How can an antibody grip a β-sheet whose exposed hydrophobic and aromatic side chains lie among charged ones, while also fitting the loop beside it? That was the problem posed by this site on the small ribosomal subunit protein bS6 from Bacillota. All structures and binding outcomes here came from computation, and none was measured.

Target sequence: MRKYETLFVLKPDLEKEAIEELVGKVKAVIEAAGEIEKVDEWGKRKLAYEIDKKYQEGFYVLVDFKAENSVLDALDHLYKINEQFIRSIVIKKEK

Starting antibody Fv: VH: QVQLVQSGAEVKKPGASVKVSCKAFGYTSLIYYSHWVRQAPGQGLEWVGWIIMYNGKTNYAQKFQGRVTMTRDTSISTAYMELSRLRSDDTAVYYCARPVSGNGALAIWGQGTMVTVSS VL: DIQMTQSPSSVSASVGDRVTIACRASESIDDYLNWYQQRPGKAPQLLIYAASNLESGVPSRFSGSGSGTDFTLTINSLQPEDFATYYCQQNYTGRYTFGGGTKLEIK

Predicted structure:
Amino acid sequence: MRKYETLFVLKPDLEKEAIEELVGKVKAVIEAAGEIEKVDEWGKRKLAYEIDKKYQEGFYVLVDFKAENSVLDALDHLYKINEQFIRSIVIKKEK
Amino acid sequence: QVQLVQSGAEVKKPGASVKVSCKAFGYTSLIYYSHWVRQAPGQGLEWVGWIIMYNGKTNYAQKFQGRVTMTRDTSISTAYMELSRLRSDDTAVYYCARPVSGNGALAIWGQGTMVTVSS
Amino acid sequence: DIQMTQSPSSVSASVGDRVTIACRASESIDDYLNWYQQRPGKAPQLLIYAASNLESGVPSRFSGSGSGTDFTLTINSLQPEDFATYYCQQNYTGRYTFGGGTKLEIK
């Protein structure tokens, strides 16, 4: 298994219960063929990853995990089909 | 928890270059920006720039554009700042600093590296 | 770039006093304003992020307020260890800028 980070952003107007459900879906996708190392809920923020992008308000969650490659396709699918995920990135770690 | 450790003090002549390192210990995310901030003796804080650890993209303060180069080595959790064509007014303590959350505030600071430029 | 103006540049106060330090941005920065304390010979330490949120481990006598262009750091019941220089800093843009600092001296 390789180490990854994923940062995803949920719509800013979600209720606590909806946030917990969506975070749970991400964890379940990872745990199907991987292990969660850390879940870090940054909370409600306006954050730009790159200097030339506009800020995007939302609920930000960072997850460190180990997984087989099949998890990456499953995460990509989850992030694309569910409109409550308004931004996402998956980063492969060198180690 | 997270600790930033910088390379030791440097004494340089005008026209030379200096490269300062900043190694992170403990948990760090590659998505966090690594910042550099300097402080001349008796003066305030001055932002130099940042580098994004995972892709190496940089942004420099206008004052340093063309003289500063920031790089990183993710395999050893280390960021670097190189300043060229040094002048006596580049004499300062150079800090690395990083956020530990998405708020972007500089929560973790290195101990600082004194760079002295004298003829 | 966004200029950050601090006032006063220095202030003399006694232990137990209430001290207020102002910071003004040249344009609206919403709540993207952070405060740092720097003791002589030490690296800066984060006190407050996002205008009003106290960083973990910072004493409750520190508080921040404001949004837009005008911001305030307040120290209630000044302690001897609060003798330091205080900086505001905006992170609304990708080009961080600091205020000029306010030196707090004990009478």
């Amino acid at each position: 298994m390789r180490k990854y980070e994923t940062l995803f952003v949920l719509k800013p107007d979600l209720e606590k219960e909806a946030i917990e459900e969506l975070v749970g879906k991400v964890k379940a996708v990872i745990e199907a063929a991987g292990e969660i190392e850390k879940v870090d809920e940054w909370g409600k923020r306006k954050l730009a990853y790159e200097i030339d992008k506009k800020y995007q308000e939302g609920f930000y969650v960072l997850v460190d995990f180990k997984a087989e490659n099949s998890v990456l396709d499953a995460l990509d699918h989850l992030y694309k089909i569910n409109e409550q995920f308004i931004r996402s990135i998956v980063i492969k770690k060198e180690k | 928890q997270v600790q930033l450790v910088q390379s030791g003090a440097e004494v340089k002549k005008p026209g030379a270059s200096v490269k300062v390192s900043c190694k992170a210990f403990g948990y760090t995310s590659l998505i966090y920006y690594s910042h550099w901030v300097r402080q001349a003796p008796g003066q305030g804080l001055e932002w130099v720039g940042w580098i994004i650890m995972y892709n190496g993209k940089t942004n420099y303060a206008q004052k340093f554009q063309g003289r500063v180069t920031m790089t990183r080595d993710t395999s050893i959790s280390t960021a670097y700042m190189e300043l060229s064509r040094l002048r006596s007014d580049d004499t300062a303590v150079y800090y690395c600093a990083r956020p530990v959350s998405g708020n972007g505030a500089l929560a973790i600071w290195g101990q600082g590296t004194m760079v002295t430029v004298s003829s | 770039d966004i200029q950050m103006t601090q006032s006063p540049s220095s202030v003399s106060a006694s232990v137990g006093d209430r001290v207020t330090i102002a910071c003004r941005a040249s344009e609206s920065i919403d709540d993207y304003l952070n405060w740092y304390q720097q003791r002589p010979g030490k690296a800066p330490q984060l006190l407050i992020y996002a205008a009003s949120n106290l960083e973990s481990g910072v004493p409750s006598r520190f508080s921040g307020s404001g949004s837009g262009t005008d911001f305030t750091l307040t120290i209630n019941s000044l302690q001897p260890e609060d003798f330091a220089t205080y900086y505001c800093q905006q992170n609304y843009t990708g080009r961080y800028t600091f205020g000029g600092g306010t030196k707090l001296e004990i009478k």

Numbering runs sequentially along each chain rather than following an antibody scheme. Binder residues are labelled heavy or light, and each variant was built on and compared with the incumbent, the best design up to that point.

The first variant changed Y to P at heavy position 33, in CDR-H1, and predicted binding improved. The tyrosine had rested against target Y49 and hydrogen-bonded to the backbone of target A48 and Y49. Proline kept only the nonpolar contact. Meanwhile, heavy W50 moved from target I51 to Y49, heavy N59 left target I51, heavy I31 met target E5, and heavy T74 gained a hydrogen bond to target E94. The compact, rigid ring may have let its neighbours settle more favourably. This variant became the incumbent.

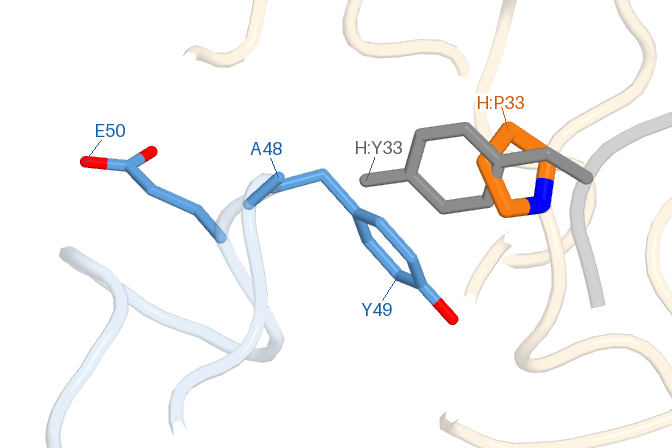
Y to P at heavy position 33 with target A48, Y49 and E50, showing the old side chain in gray, the new one in orange and the target residues in blue. The close-ups each come from a single predicted structure, whose polar contacts are dashed; the text follows the consensus of the predictions, so the two can differ.

The next variant combined Y to L at heavy position 32, G to L at heavy position 102 and G to S at light position 94, and it ranked higher. In CDR-H3, the glycine had only grazed the target. Heavy L102 nestled among target L7, D40, W42, Y60, V61 and L62, and its backbone hydrogen-bonded to D40 and W42, a natural fit for this largely hydrophobic patch of sheet. Heavy L32 touched target L62 where the tyrosine had touched W42, and light S94 made a backbone-to-backbone hydrogen bond with target A48. The heavy V100 backbone also bonded to target K38. This comparison alone could not divide the credit, and all three substitutions were carried forward.

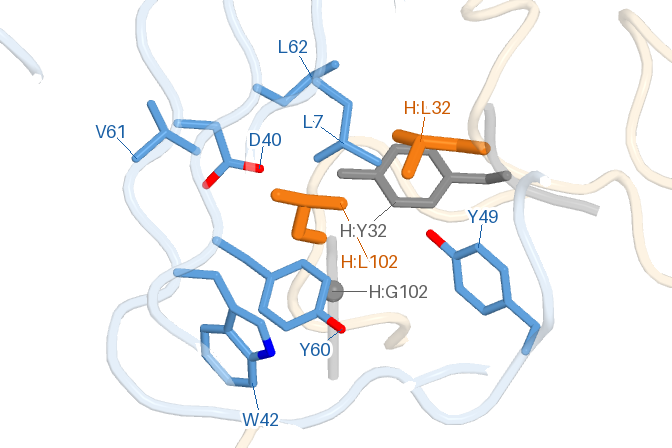
G to L at heavy position 102 and Y to L at heavy position 32, with target L7, D40, W42, Y60 and L62.

With D to Q at light position 31, predicted binding was essentially unchanged. This CDR-L1 aspartate had formed a salt bridge with target R45, whereas glutamine found no steady partner. Contacts with target K46 and K93 were also lost, but light Y49 and A50 came against target W42, perhaps compensating. The incumbent stayed.

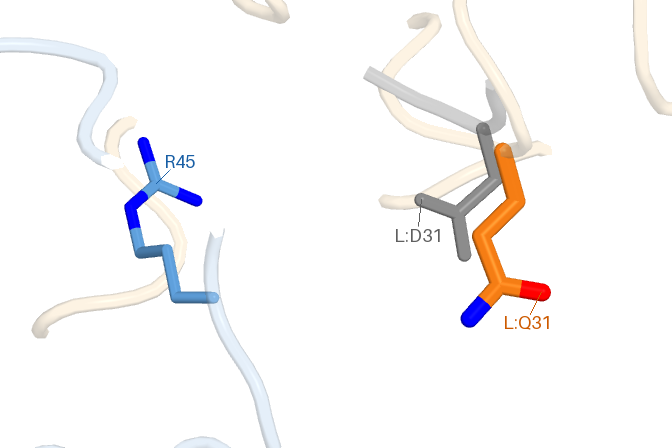
D to Q at light position 31, beside target R45.

A variant carrying L to N at heavy position 30, A to Y at light position 50 and T to V at light position 93 ranked far lower. Heavy N30 kept the backbone hydrogen bond to target E5 but lost leucine's contacts with target I91 and K93, and nearby heavy residues lost their hold on target L62 and Y49. Light Y50 gained contacts with target W42 and R45, while light V93 had no lasting contact. Looser heavy-chain packing may have outweighed the gains, though no single substitution could be blamed. None was kept.

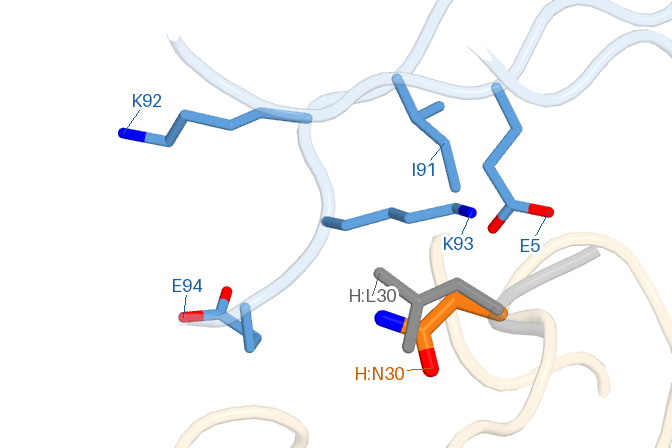
L to N at heavy position 30, with target E5, I91 and K93.

Changing N to D at light position 91, in CDR-L3, reduced predicted binding. Both residues merely brushed target A48, so the contacts did not explain the drop. An unpartnered charge near the interface was one possible cost, and asparagine was retained.

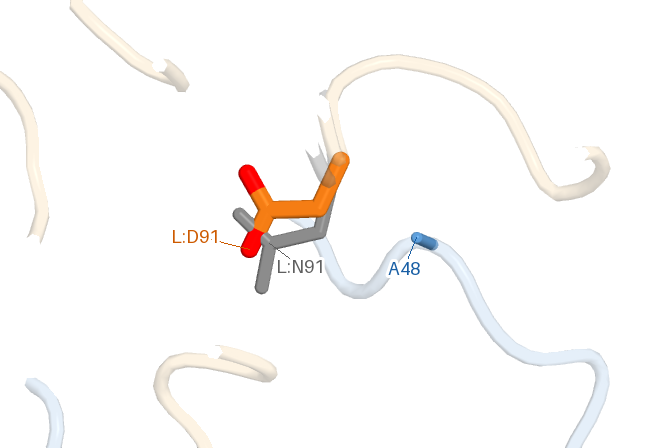
N to D at light position 91, near target A48.

Substituting Y to W at light position 32 left the ranking about level. The tyrosine had hydrogen-bonded to the backbone of target K46, while the broader indole lay against target W42, R45, K46 and A48. Heavy Y54 also lost its bond to the target I51 backbone. Added packing may have balanced the lost hydrogen bonds, and the incumbent held.

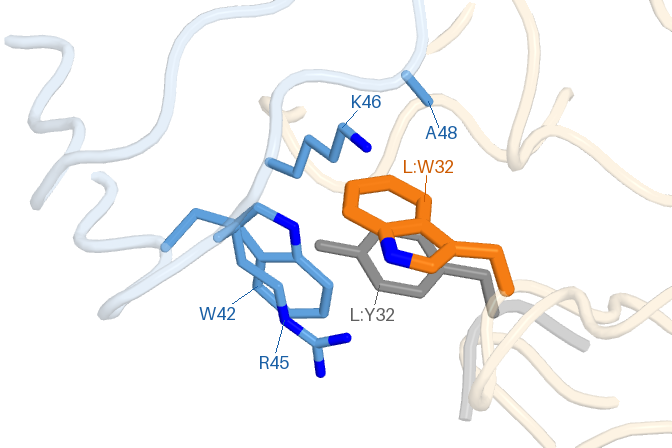
Y to W at light position 32, with target W42, R45, K46 and A48.

The variant with N to W at heavy position 103, in CDR-H3, ranked lower and was dropped. Tryptophan leaned on target W42 just as asparagine had. Heavy Y27 gained a contact with target K93, but heavy L102 lost its packing against target D40, suggesting that the bulky ring disturbed its neighbour.

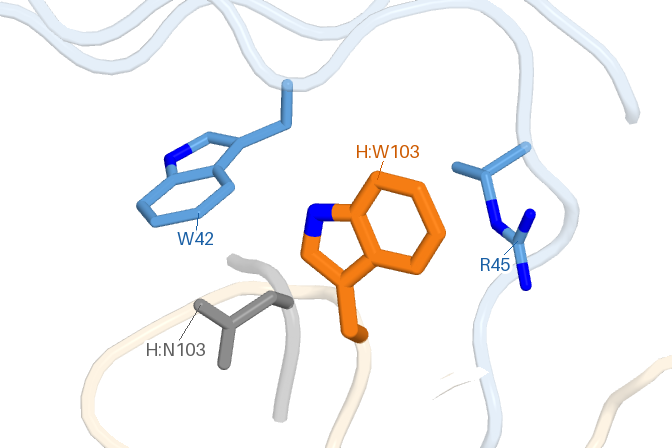
N to W at heavy position 103, with target W42 and R45.

N to E at heavy position 103 also reduced predicted binding and was set aside. The contact with target W42 persisted and no others changed, leaving no evident structural cause. A carboxylate may simply have been a poor partner for that aromatic surface.

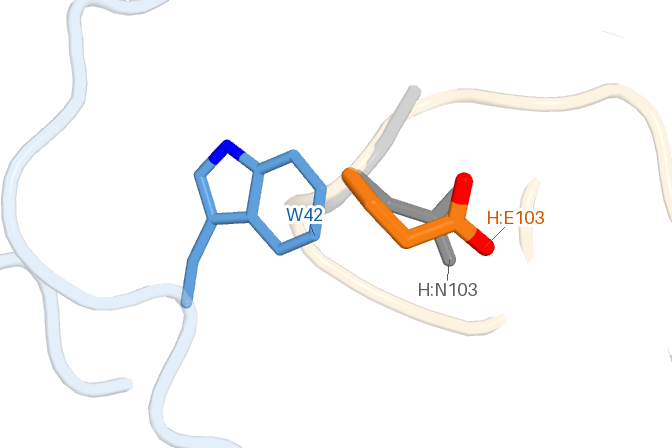
N to E at heavy position 103, beside target W42.

After Y to F at light position 32, predicted binding was about the same. Removing the hydroxyl removed the hydrogen bond to the target K46 backbone, and the ring rested against target R45. That bond therefore seemed dispensable as long as an aromatic ring remained. The incumbent kept its tyrosine.

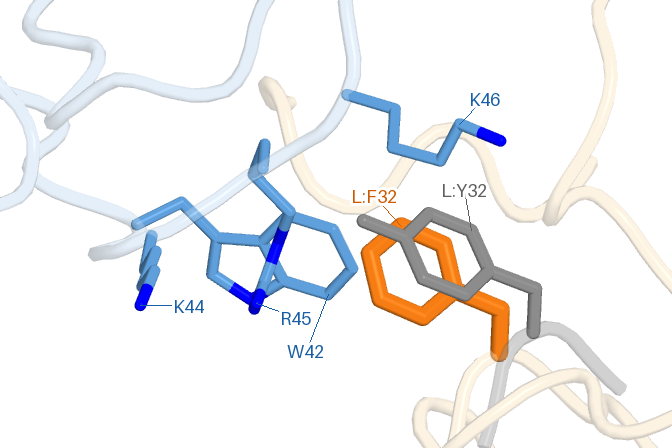
Y to F at light position 32, with target W42, K44, R45 and K46.

Y to R at heavy position 54, in CDR-H2, improved predicted binding. Arginine preserved the hydrogen bond to the target I51 backbone and the contacts with target I89 and I91, giving up only the packing against I51. Its long aliphatic stem could stand in for a ring beside isoleucines, but no new contact accounted for the gain. The positive charge might have suited the acidic target loop carrying E50 and D52, although R54 formed no modelled salt bridge. This variant became the incumbent.

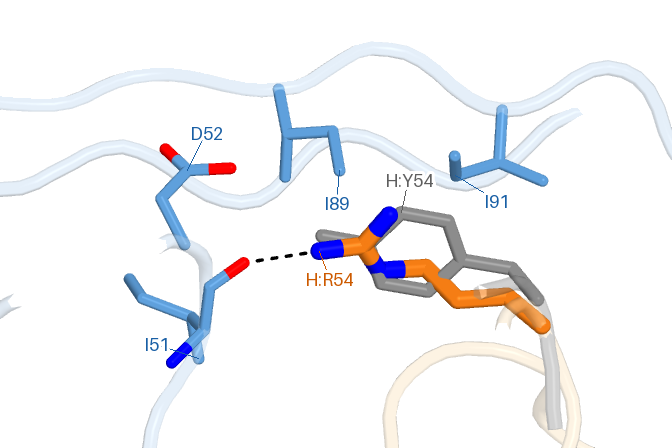
Y to R at heavy position 54, with target I51, D52, I89 and I91.

With Y to E at light position 92, the design ranked far lower. This CDR-L3 tyrosine had lain against target K46, and glutamate made no stable contact despite its complementary charge. The lysine apparently served better as a surface for a ring than as an ionic partner, so tyrosine stayed.

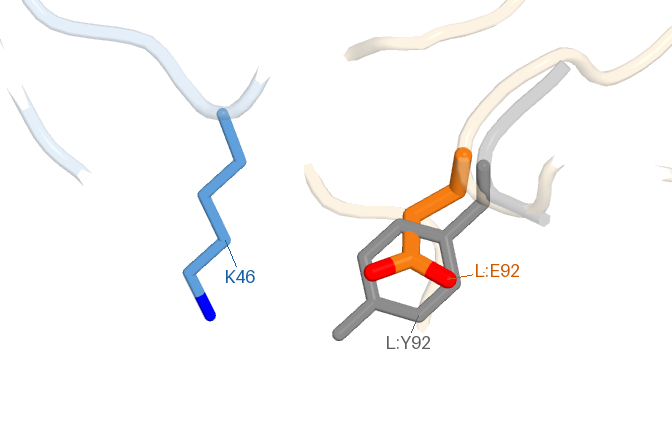
Y to E at light position 92, beside target K46.

Changing L to H at heavy position 30 sharply reduced predicted binding. Histidine kept the backbone bond to target E5 and the contact with target I91 but lost target K93, and heavy R54 lost its bond to the target I51 backbone. Like asparagine earlier, this more polar residue seemed unable to reproduce the fit of leucine, which was retained.

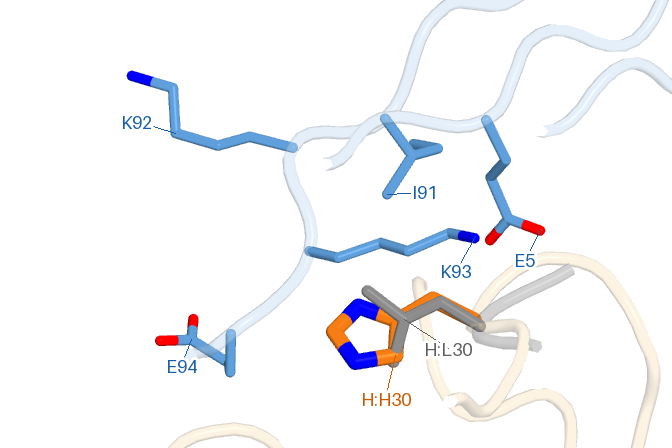
L to H at heavy position 30, with target E5, I91 and K93.

L to G at heavy position 102 restored the starting residue, and the variant ranked far lower. The packing against target L7, D40, W42, L47, Y60, V61 and L62 gave way to glancing contacts, and the CDR-H3 backbone lost its hydrogen bonds to target K38, D40 and W42. This isolated one member of the earlier triple substitution and suggested that leucine both covered the patch and held the loop against the target strand. Leucine stayed.

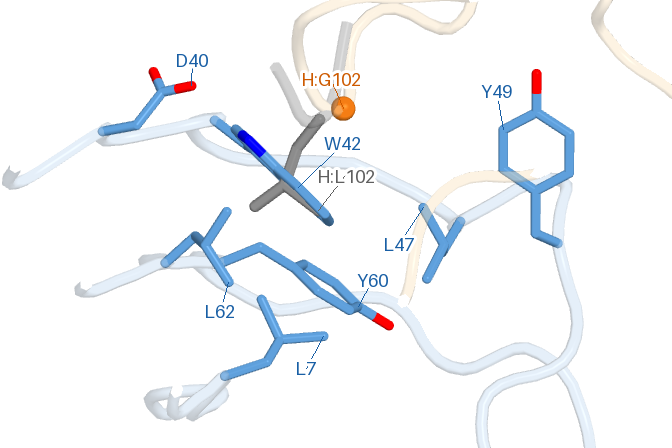
L to G at heavy position 102, with target L7, D40, W42, L47, Y60 and L62.

For Y to D at light position 32, predicted binding was greatly reduced. No reliable bound arrangement emerged, so what replaced the tyrosine's bond to target K46 could not be read. Since tryptophan and phenylalanine had been tolerated, losing the ring, adding a charge, or both were plausible causes. The incumbent remained.

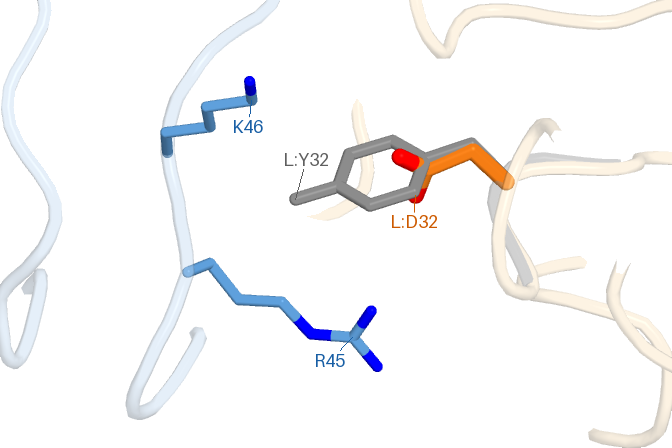
Y to D at light position 32, laid onto the incumbent's pose, with target R45 and K46.

N to F at heavy position 103 ranked far below the incumbent and was discarded. Phenylalanine still touched target W42, and heavy Y27 gained contacts with target K93, but heavy R54 lost its bond to the target I51 backbone and light Y92 left target K46. Every replacement tried here was larger than asparagine, hinting at limited room, though size did not explain why phenylalanine fared worse than tryptophan.

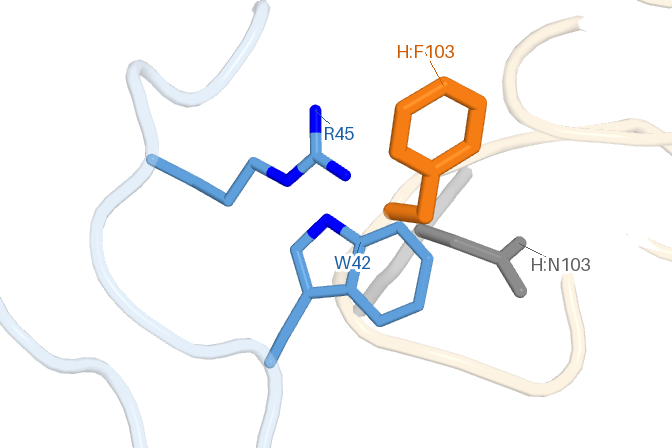
N to F at heavy position 103, with target W42 and R45.

The best design overall carried heavy L32, P33, R54 and L102 together with light S94. It ranked far higher than the start, and its interface was predicted with moderate confidence.

Final sequence: VH: QVQLVQSGAEVKKPGASVKVSCKAFGYTSLILPSHWVRQAPGQGLEWVGWIIMRNGKTNYAQKFQGRVTMTRDTSISTAYMELSRLRSDDTAVYYCARPVSLNGALAIWGQGTMVTVSS VL: DIQMTQSPSSVSASVGDRVTIACRASESIDDYLNWYQQRPGKAPQLLIYAASNLESGVPSRFSGSGSGTDFTLTINSLQPEDFATYYCQQNYTSRYTFGGGTKLEIK

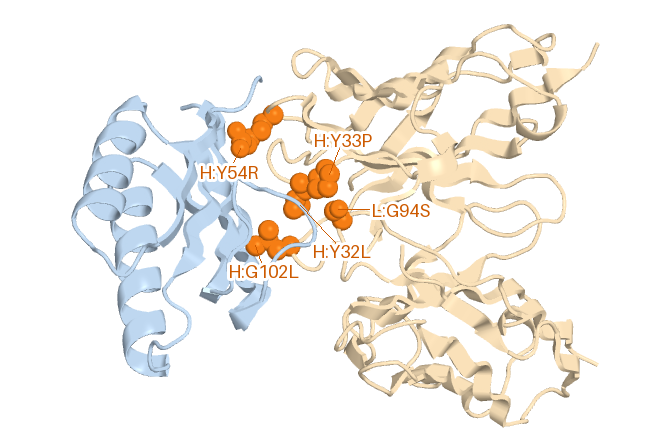
The whole final complex, with the target in pale blue, the binder in pale orange and side chains that differ from the start as orange spheres.

For this target, the predictions favoured leucine at heavy 102, seated on the patch around target L7, W42, Y60 and L62, with the CDR-H3 backbone bonded to the adjoining strand. They also favoured leucine at heavy 30 against target I91 and K93, proline at heavy 33 beside target Y49, arginine at heavy 54 across target I89 and I91, and a small, neutral asparagine at heavy 103. On the light chain, they preferred aromatic rings at positions 32 and 92, facing target R45 and K46. The things to avoid were glycine at heavy 102, polar replacements at heavy 30, bulkier residues at heavy 103, and acidic side chains at light 32, 91 or 92, even with basic target residues close by.